The target was a lipocalin-like domain-containing protein from Sphingobacterium.

Target sequence: MHFYTVVMSLNLLISDYSNVQDLLKGKWMSQNPHPIKEINFSDGSFVHLKIESDNKVVGYHWKYRVSKVDQATRNIWINLFNKELFDNSMKNNCGSIKVHFLDSDRIEVLFTDEKNYKYEATVLRKENVPIYR

Starting nanobody, numbered sequentially along the chain: QVQLQESGGGLVQAGGSLRLSCAVSGSIFRIYEMGWYRQAPGKQREFVASISDGGSTLYRDSVKGRFTISRDNAKNTVYLQMNSLKPEDTAVYYCNADVSSDPRSGIFYEYWGQGTQVTVSS

Modelled complex:
Amino acid sequence: MHFYTVVMSLNLLISDYSNVQDLLKGKWMSQNPHPIKEINFSDGSFVHLKIESDNKVVGYHWKYRVSKVDQATRNIWINLFNKELFDNSMKNNCGSIKVHFLDSDRIEVLFTDEKNYKYEATVLRKENVPIYR
Amino acid sequence: QVQLQESGGGLVQAGGSLRLSCAVSGSIFRIYEMGWYRQAPGKQREFVASISDGGSTLYRDSVKGRFTISRDNAKNTVYLQMNSLKPEDTAVYYCNADVSSDPRSGIFYEYWGQGTQVTVSS
């Protein structure tokens, strides 16, 4: 089990390199037909995840925490929590996202919900890049 | 049970200005993000500008420096000040809002207005 090694590396890499939350920050928009329409990472470790289900787009206002970083492969693992629950146990788990940076403006994401359903991976593009949208 | 109502559209000559407003009413606990989109005939709806409840803004590049989004949280209203208008800005402008009606769920929904026409003549 190398979790502590990864956590120590994450902390060292963040202090020595770009802040991982700064890399995530922003609005990432779906480029293809996919249930995941948008992920917006914002200040205070908040995230908005918009998912299309039954011809509706449902938004989730959650907290996120980076649980693992692999800088060599440009992968980041993120745990999701519902801040509006008062229970401080792990019961407020809302799933996880694996983020792979293709480049500074494109990520591939794999969302796994709290029931362990894995959505197909999809590519999102950062909104503030001029050509799309 | 949430309604959005746009106003302020109209006909203006190129180089002119318009100010759009959009008021959100109904069963509102919190409005996370408000924004403006536009759709010209035969084209897909496109993003114009957005503003978060904390005041962070985002603009389509073609409108940066000409359009300014703002919001009045007490009135649940978003504004779009459009200056230096060009004929290519001609479209129906739609406001939208991400509204939560229940503080405990963490769930919100997108709501859309019916649109207001902006026509910029040369």

All structures and binding effects here were computed, and would need experiments to confirm them.

The first design combined G106L and E110V in CDR3, and was predicted to diminish binding relative to the starting nanobody, our initial reference. Leu106 kept glycine's backbone hydrogen bond to target His61 and added contact with Asn82 and Glu84. Val110 still lay against target Val57 and Lys50, but lacked glutamate's salt bridge to that lysine. The lost charge pair may have outweighed the added packing.

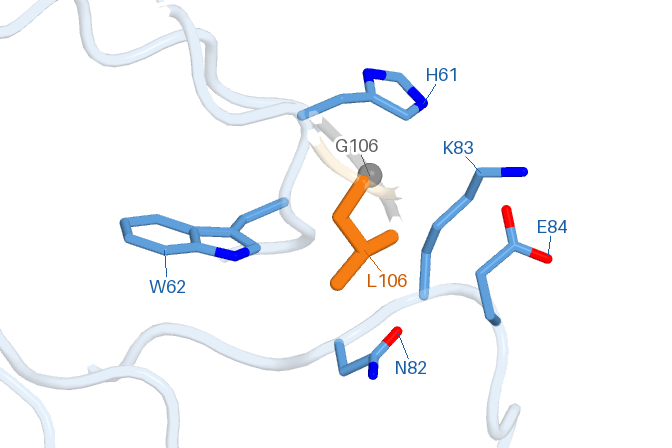
G106L near target His61, Asn82 and Glu84, with the old side chain gray, the new one orange and target residues blue. Each close-up shows one of several predicted models, with close polar atoms joined by dashes; the description keeps to bonds found in a majority of the models.

S50R, in CDR2, was predicted to boost binding. Serine had only grazed target Lys27, whereas the longer, positive arginine formed a salt bridge with target Glu127. That pairing probably compensated for its proximity to the positive Lys27. Elsewhere, binder Arg104 gained a backbone hydrogen bond to target Asn82, and binder Glu110 lost its salt bridge. This design became the reference.

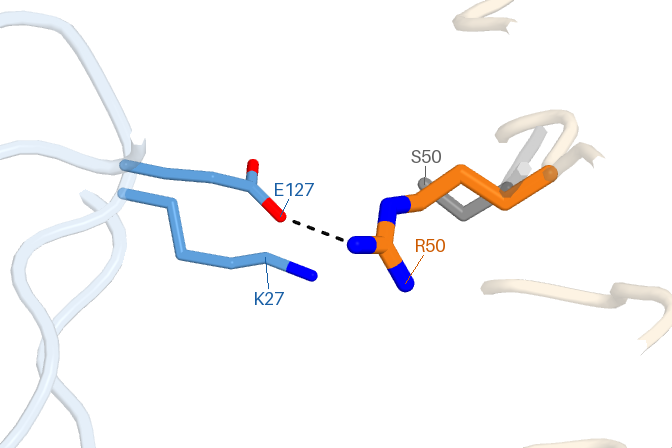
S50R with target Lys27 and Glu127.

For Y32R in CDR1 together with Y109N in CDR3, the prediction was sharply diminished binding. Binder Tyr32 had rested against target His48 and His61, and Tyr109 against target Val58. The variant could not be placed reliably on the target, and either lost ring might have been responsible.

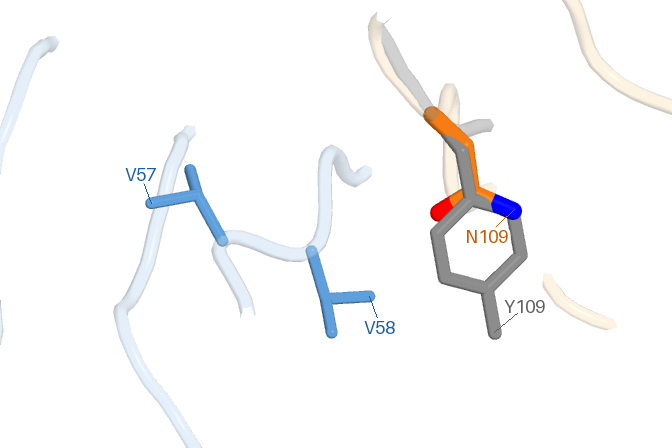
Y109N beside target Val57 and Val58, with the variant overlaid on the earlier pose.

Pairing R50K with the CDR3 mutation S105Q was predicted to diminish binding. Lysine preserved the salt bridge to target Glu127, while Gln105 gave up serine's backbone hydrogen bond to target Asn82 and only brushed that region. Either the missing bond or lysine's different geometry could have mattered.

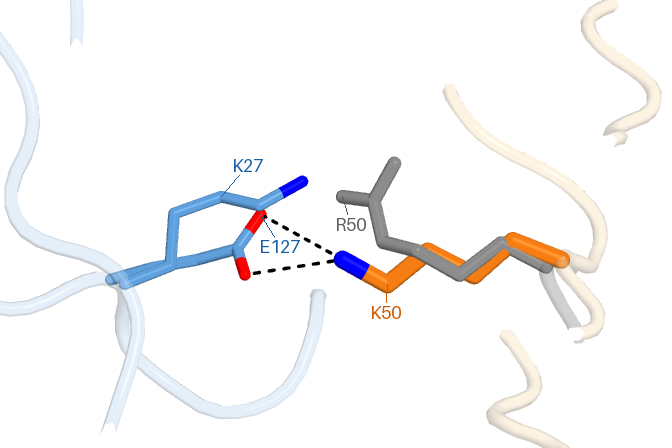
R50K with target Lys27 and Glu127.

Next came D98E and F108D in CDR3, which were expected to diminish binding greatly. Binder Asp98 had formed a salt bridge with target Lys50. Phe108 had nestled among target His48, Lys50, Gly59, Tyr60 and His61, with a backbone hydrogen bond to Gly59. No dependable complex emerged, plausibly because a small, charged aspartate could not replace that ring, although lengthening the acid at 98 may also have hurt.

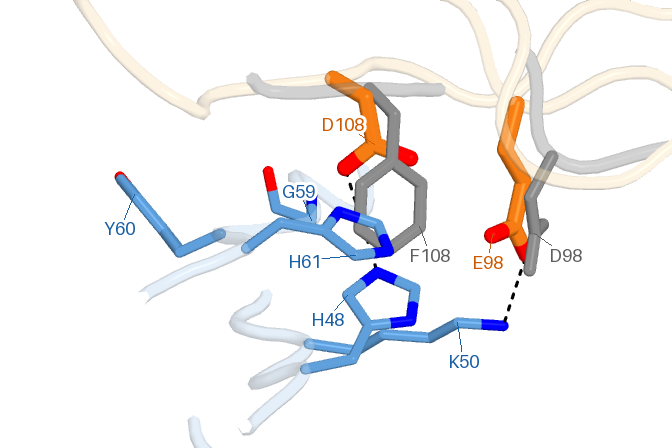
F108D and D98E near target His48, Lys50, Gly59, Tyr60 and His61.

F108H alone was also predicted to diminish binding severely. Histidine retained an aromatic ring, yet the model found no convincing binding arrangement. This isolated position 108, and suggested that the target patch around His48 and Tyr60 needed phenylalanine's larger, nonpolar face.

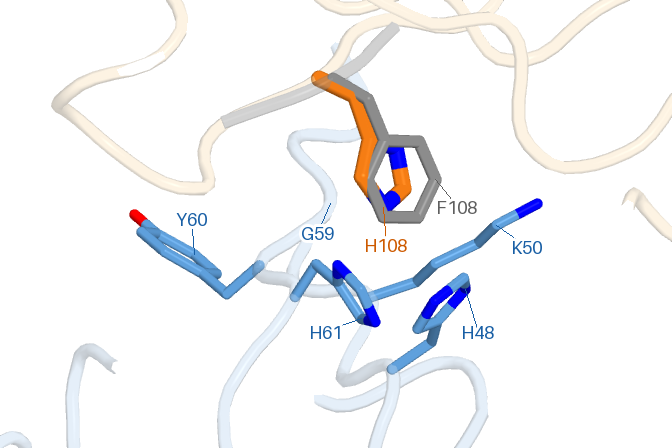
F108H amid target His48, Lys50, Gly59, Tyr60 and His61.

One position earlier, I107S diminished predicted binding. Serine still contacted target Tyr60, as isoleucine had, but offered that ring less hydrophobic surface, a likely reason for the decline. Binder Ser105 also lost its hydrogen bond to target Asn82.

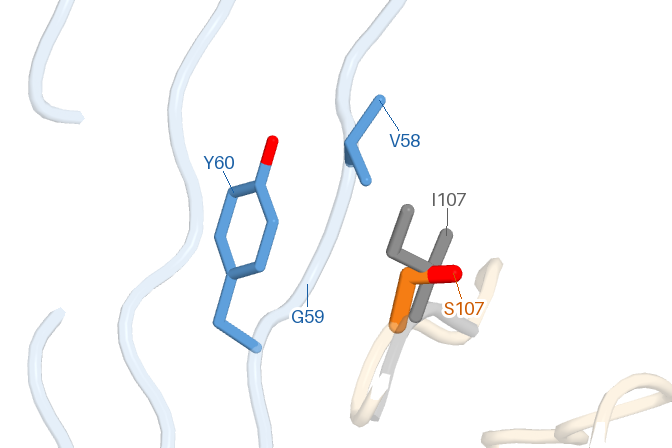
I107S beside target Val58, Gly59 and Tyr60.

The design with R50Y and R104T, the latter in CDR3, was predicted to diminish binding markedly. Tyr50 leaned on target Lys27 but lacked arginine's salt bridge to Glu127, and Thr104 lost the backbone hydrogen bond to target Asn82. Binder Glu33 also came close to the similarly charged target Glu38. Any of these changes could have contributed.

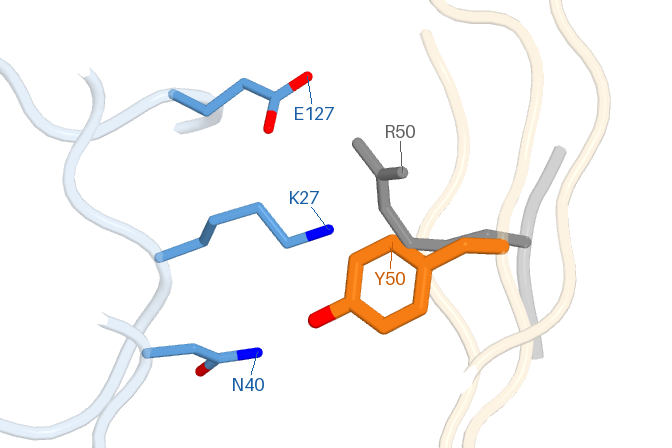
R50Y with target Lys27, Asn40 and Glu127.

Combining R50H with F108R was expected to diminish binding drastically, and left the nanobody's placement uncertain. Histidine, shorter and mostly neutral, was a poor candidate to maintain the salt bridge with target Glu127. Arg108 put a positive charge where the phenyl ring had met target Lys50.

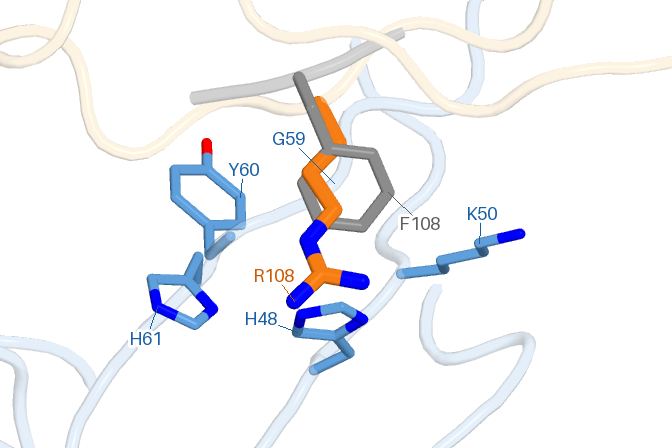
F108R near target His48, Lys50 and Tyr60, with the variant superimposed on the earlier pose.

With R50E and F108T, predicted binding again diminished steeply, and no reliable complex was found. The binder would now present an acid to target Glu127, while threonine could cover little of the surface that Phe108 had occupied. The two effects could not be separated.

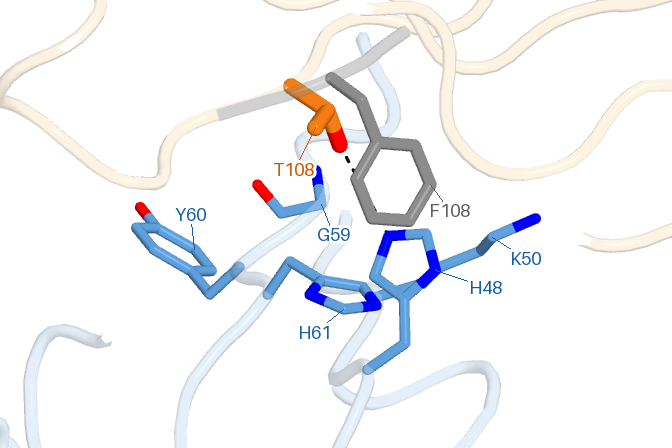
F108T among target His48, Lys50, Gly59, Tyr60 and His61.

The single mutation D98Y was predicted to diminish binding greatly. It replaced the acidic partner of target Lys50 with a bulky, neutral ring, and the model could no longer position the nanobody convincingly. Loss of the salt bridge, crowding or both were plausible causes.

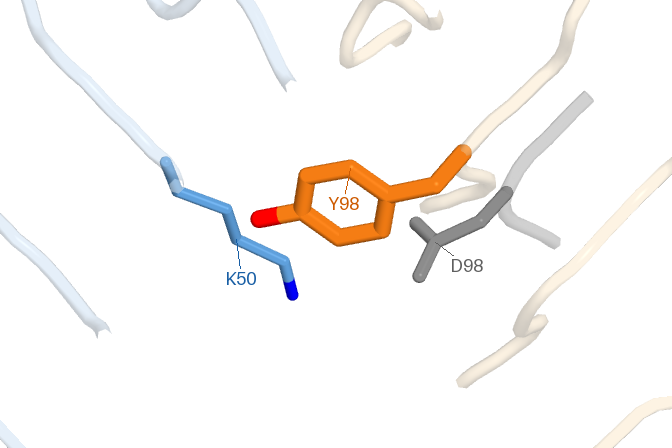
D98Y with target Lys50.

Y32F left predicted binding essentially unchanged. Phenylalanine lay against target His48 and His61 just as tyrosine had, so the hydroxyl appeared dispensable. Binder Glu110 regained its salt bridge to target Lys50 without a net benefit, and the reference kept Tyr32.

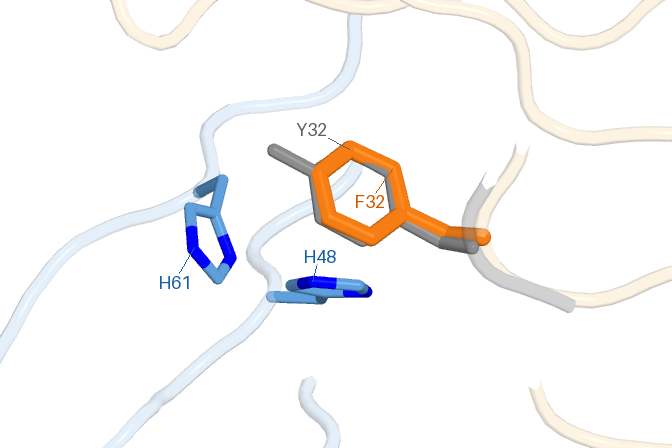
Y32F against target His48 and His61.

Together, F108S and Y109K were predicted to diminish binding sharply. They removed neighbouring rings that had covered the target from Val58 to His61, and no trustworthy arrangement remained. A small polar residue and a charged one were presumably poor substitutes for that packing.

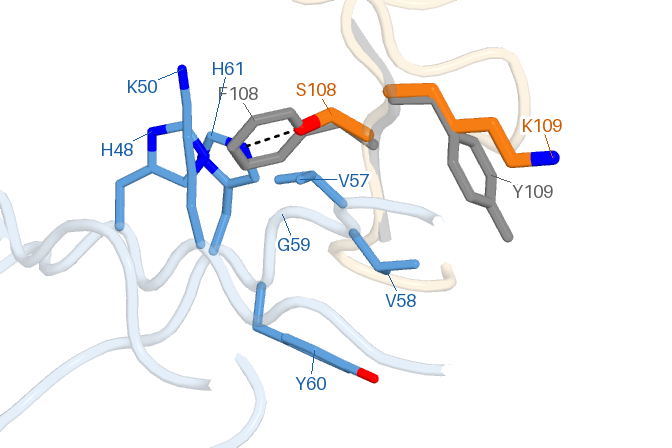
F108S and Y109K near target His48, Lys50 and Val57 through His61.

L58Y in CDR2, combined with S105T, was predicted to boost binding. Leucine had made only glancing contact with target Glu127, whereas tyrosine settled against target Val129. Thr105 lost serine's hydrogen bond to target Asn82. The nanobody also shifted: its Glu33 exchanged a salt bridge with target Lys27 for a hydrogen bond to Asn40, its Ser52 bonded to target Asp43, and its framework Phe47 met Val129. The gain may have come from this broader fit, though neither mutation was tested alone. Both were carried forward in the new reference.

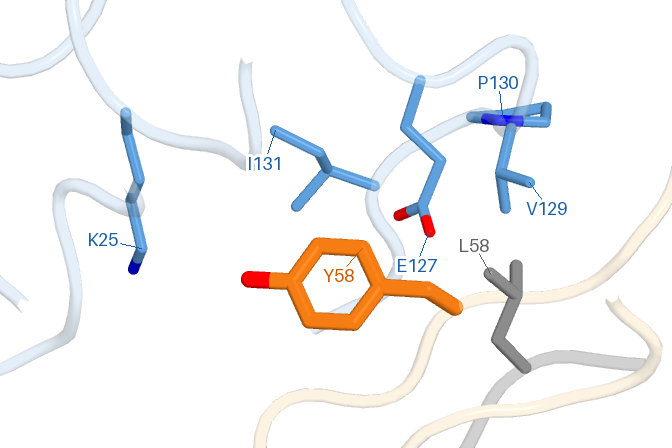
L58Y near target Glu127, Val129, Pro130 and Ile131.

Two CDR2 mutations, G54R and Y59R, made no appreciable difference to predicted binding. Arg54 turned glycine's marginal contact with target Asp43 into a salt bridge, while Arg59 lost tyrosine's light touch on target Val129 and Pro130. Binder Phe47 also lost contact with Val129, and binder Glu110 approached the acidic target Glu38. Gains and losses may have cancelled, and neither mutation was kept.

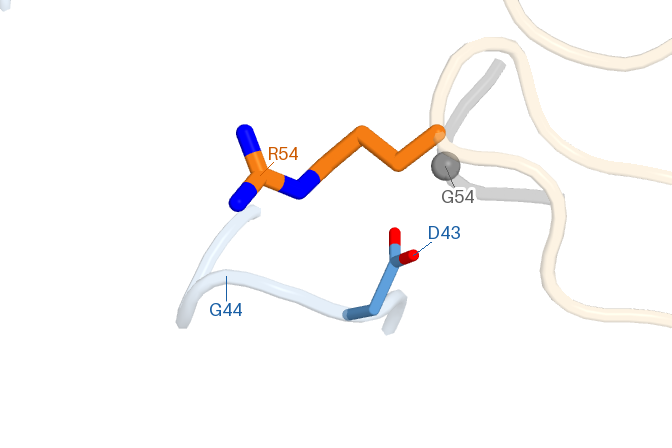
G54R beside target Asp43 and Gly44.

Y32S was expected to diminish binding severely. With no ring to lay against target His48 and His61, the nanobody could not be positioned reliably. Since phenylalanine had been tolerated here, the aromatic surface seemed to be what mattered.

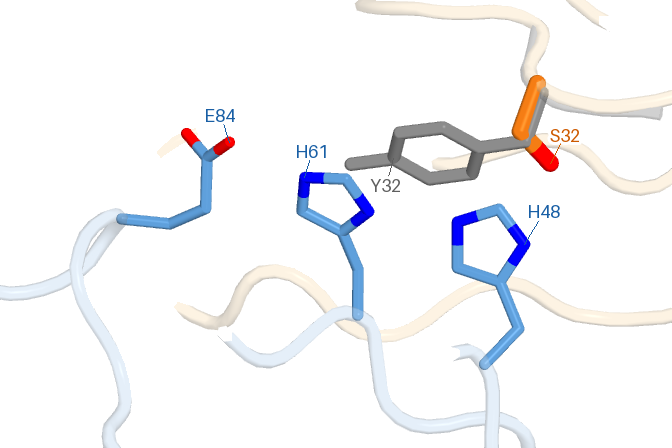
Y32S near target His48, His61 and Glu84, with the variant overlaid on the earlier pose.

Y59F with F108M diminished predicted binding substantially. Binder position 59 remained peripheral, just grazing target Asn128. Met108 kept the backbone hydrogen bond to target Gly59 and contact with His48, but lost phenylalanine's packing against Lys50, Tyr60 and His61. This was the likelier cause, suggesting that a flexible hydrophobic chain could not stand in for the flat ring.

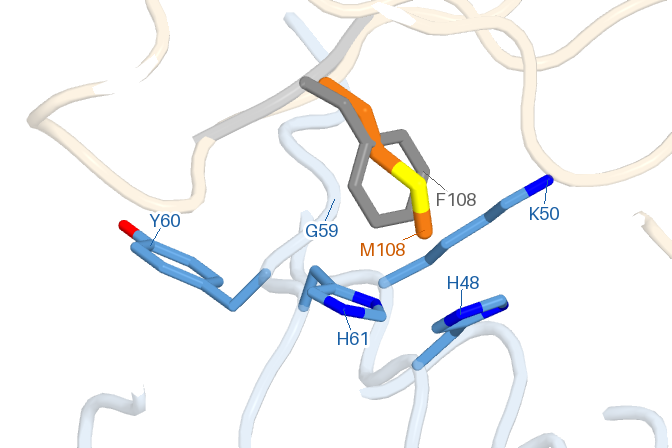
F108M among target His48, Lys50, Gly59, Tyr60 and His61.

T57E in CDR2, paired with E110N, was predicted to diminish binding greatly. Glu57 gained a backbone hydrogen bond to target Ile131, which threonine had only skimmed, but Asn110 lost the salt bridge to target Lys50. Binder Glu33 returned from target Asn40 to Lys27, and binder Ser52 and Ser56 lost their hydrogen bonds to target Asp43. The damage thus seemed to extend beyond the mutated sites, and the reference stood.

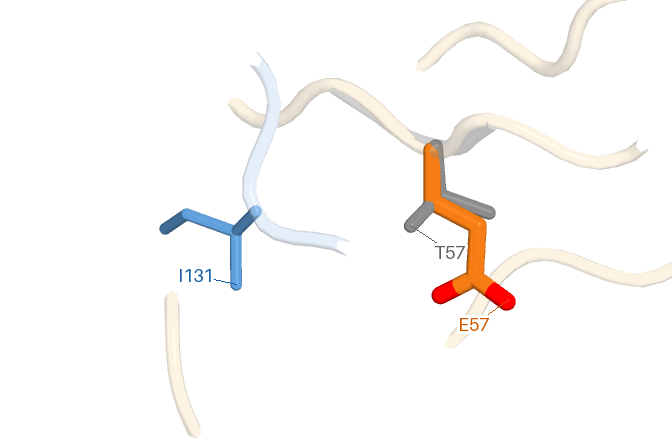
T57E beside target Ile131, with the old binder overlaid on the new pose.

The best design overall carried S50R, L58Y and S105T. It had a confidently modelled interface and was predicted to bind better than the starting nanobody.

Final sequence: QVQLQESGGGLVQAGGSLRLSCAVSGSIFRIYEMGWYRQAPGKQREFVARISDGGSTYYRDSVKGRFTISRDNAKNTVYLQMNSLKPEDTAVYYCNADVSSDPRTGIFYEYWGQGTQVTVSS

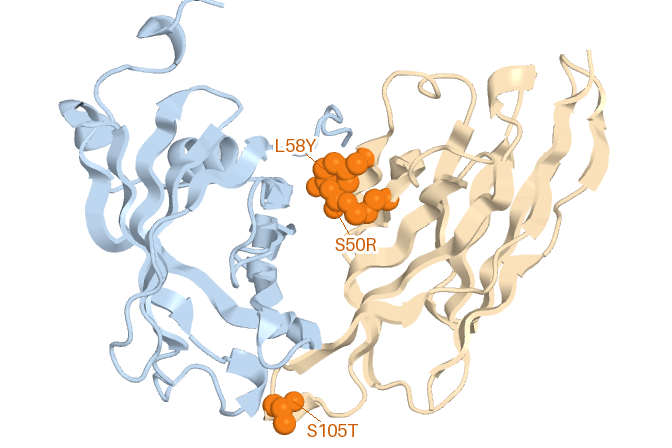
The final complex, with the target pale blue, the binder pale orange and side chains that differ from the start as orange spheres.

So what did this target want? Above all, the predictions favored aromatic and hydrophobic cover for its strands around His48 and Val58 to His61. On the binder, that meant phenylalanine at 108, tyrosine or phenylalanine at 32 and isoleucine at 107, with backbone hydrogen bonds from 106 and 108. Tyr109 added packing, though it was never changed alone.

Around that core, the predictions favored complementary charges: binder Asp98 and, less certainly, Glu110 facing target Lys50, and binder Arg50 facing target Glu127. The best design also placed Tyr58 and Phe47 against target Val129, and offered hydrogen bonds from Glu33 to target Asn40 and from Ser52 and Ser56 to target Asp43.

The changes to avoid, by these predictions, were replacing Phe108, even with histidine or methionine, removing the ring at 32, shrinking Ile107 to serine, and giving up the acidic partners of target Lys50.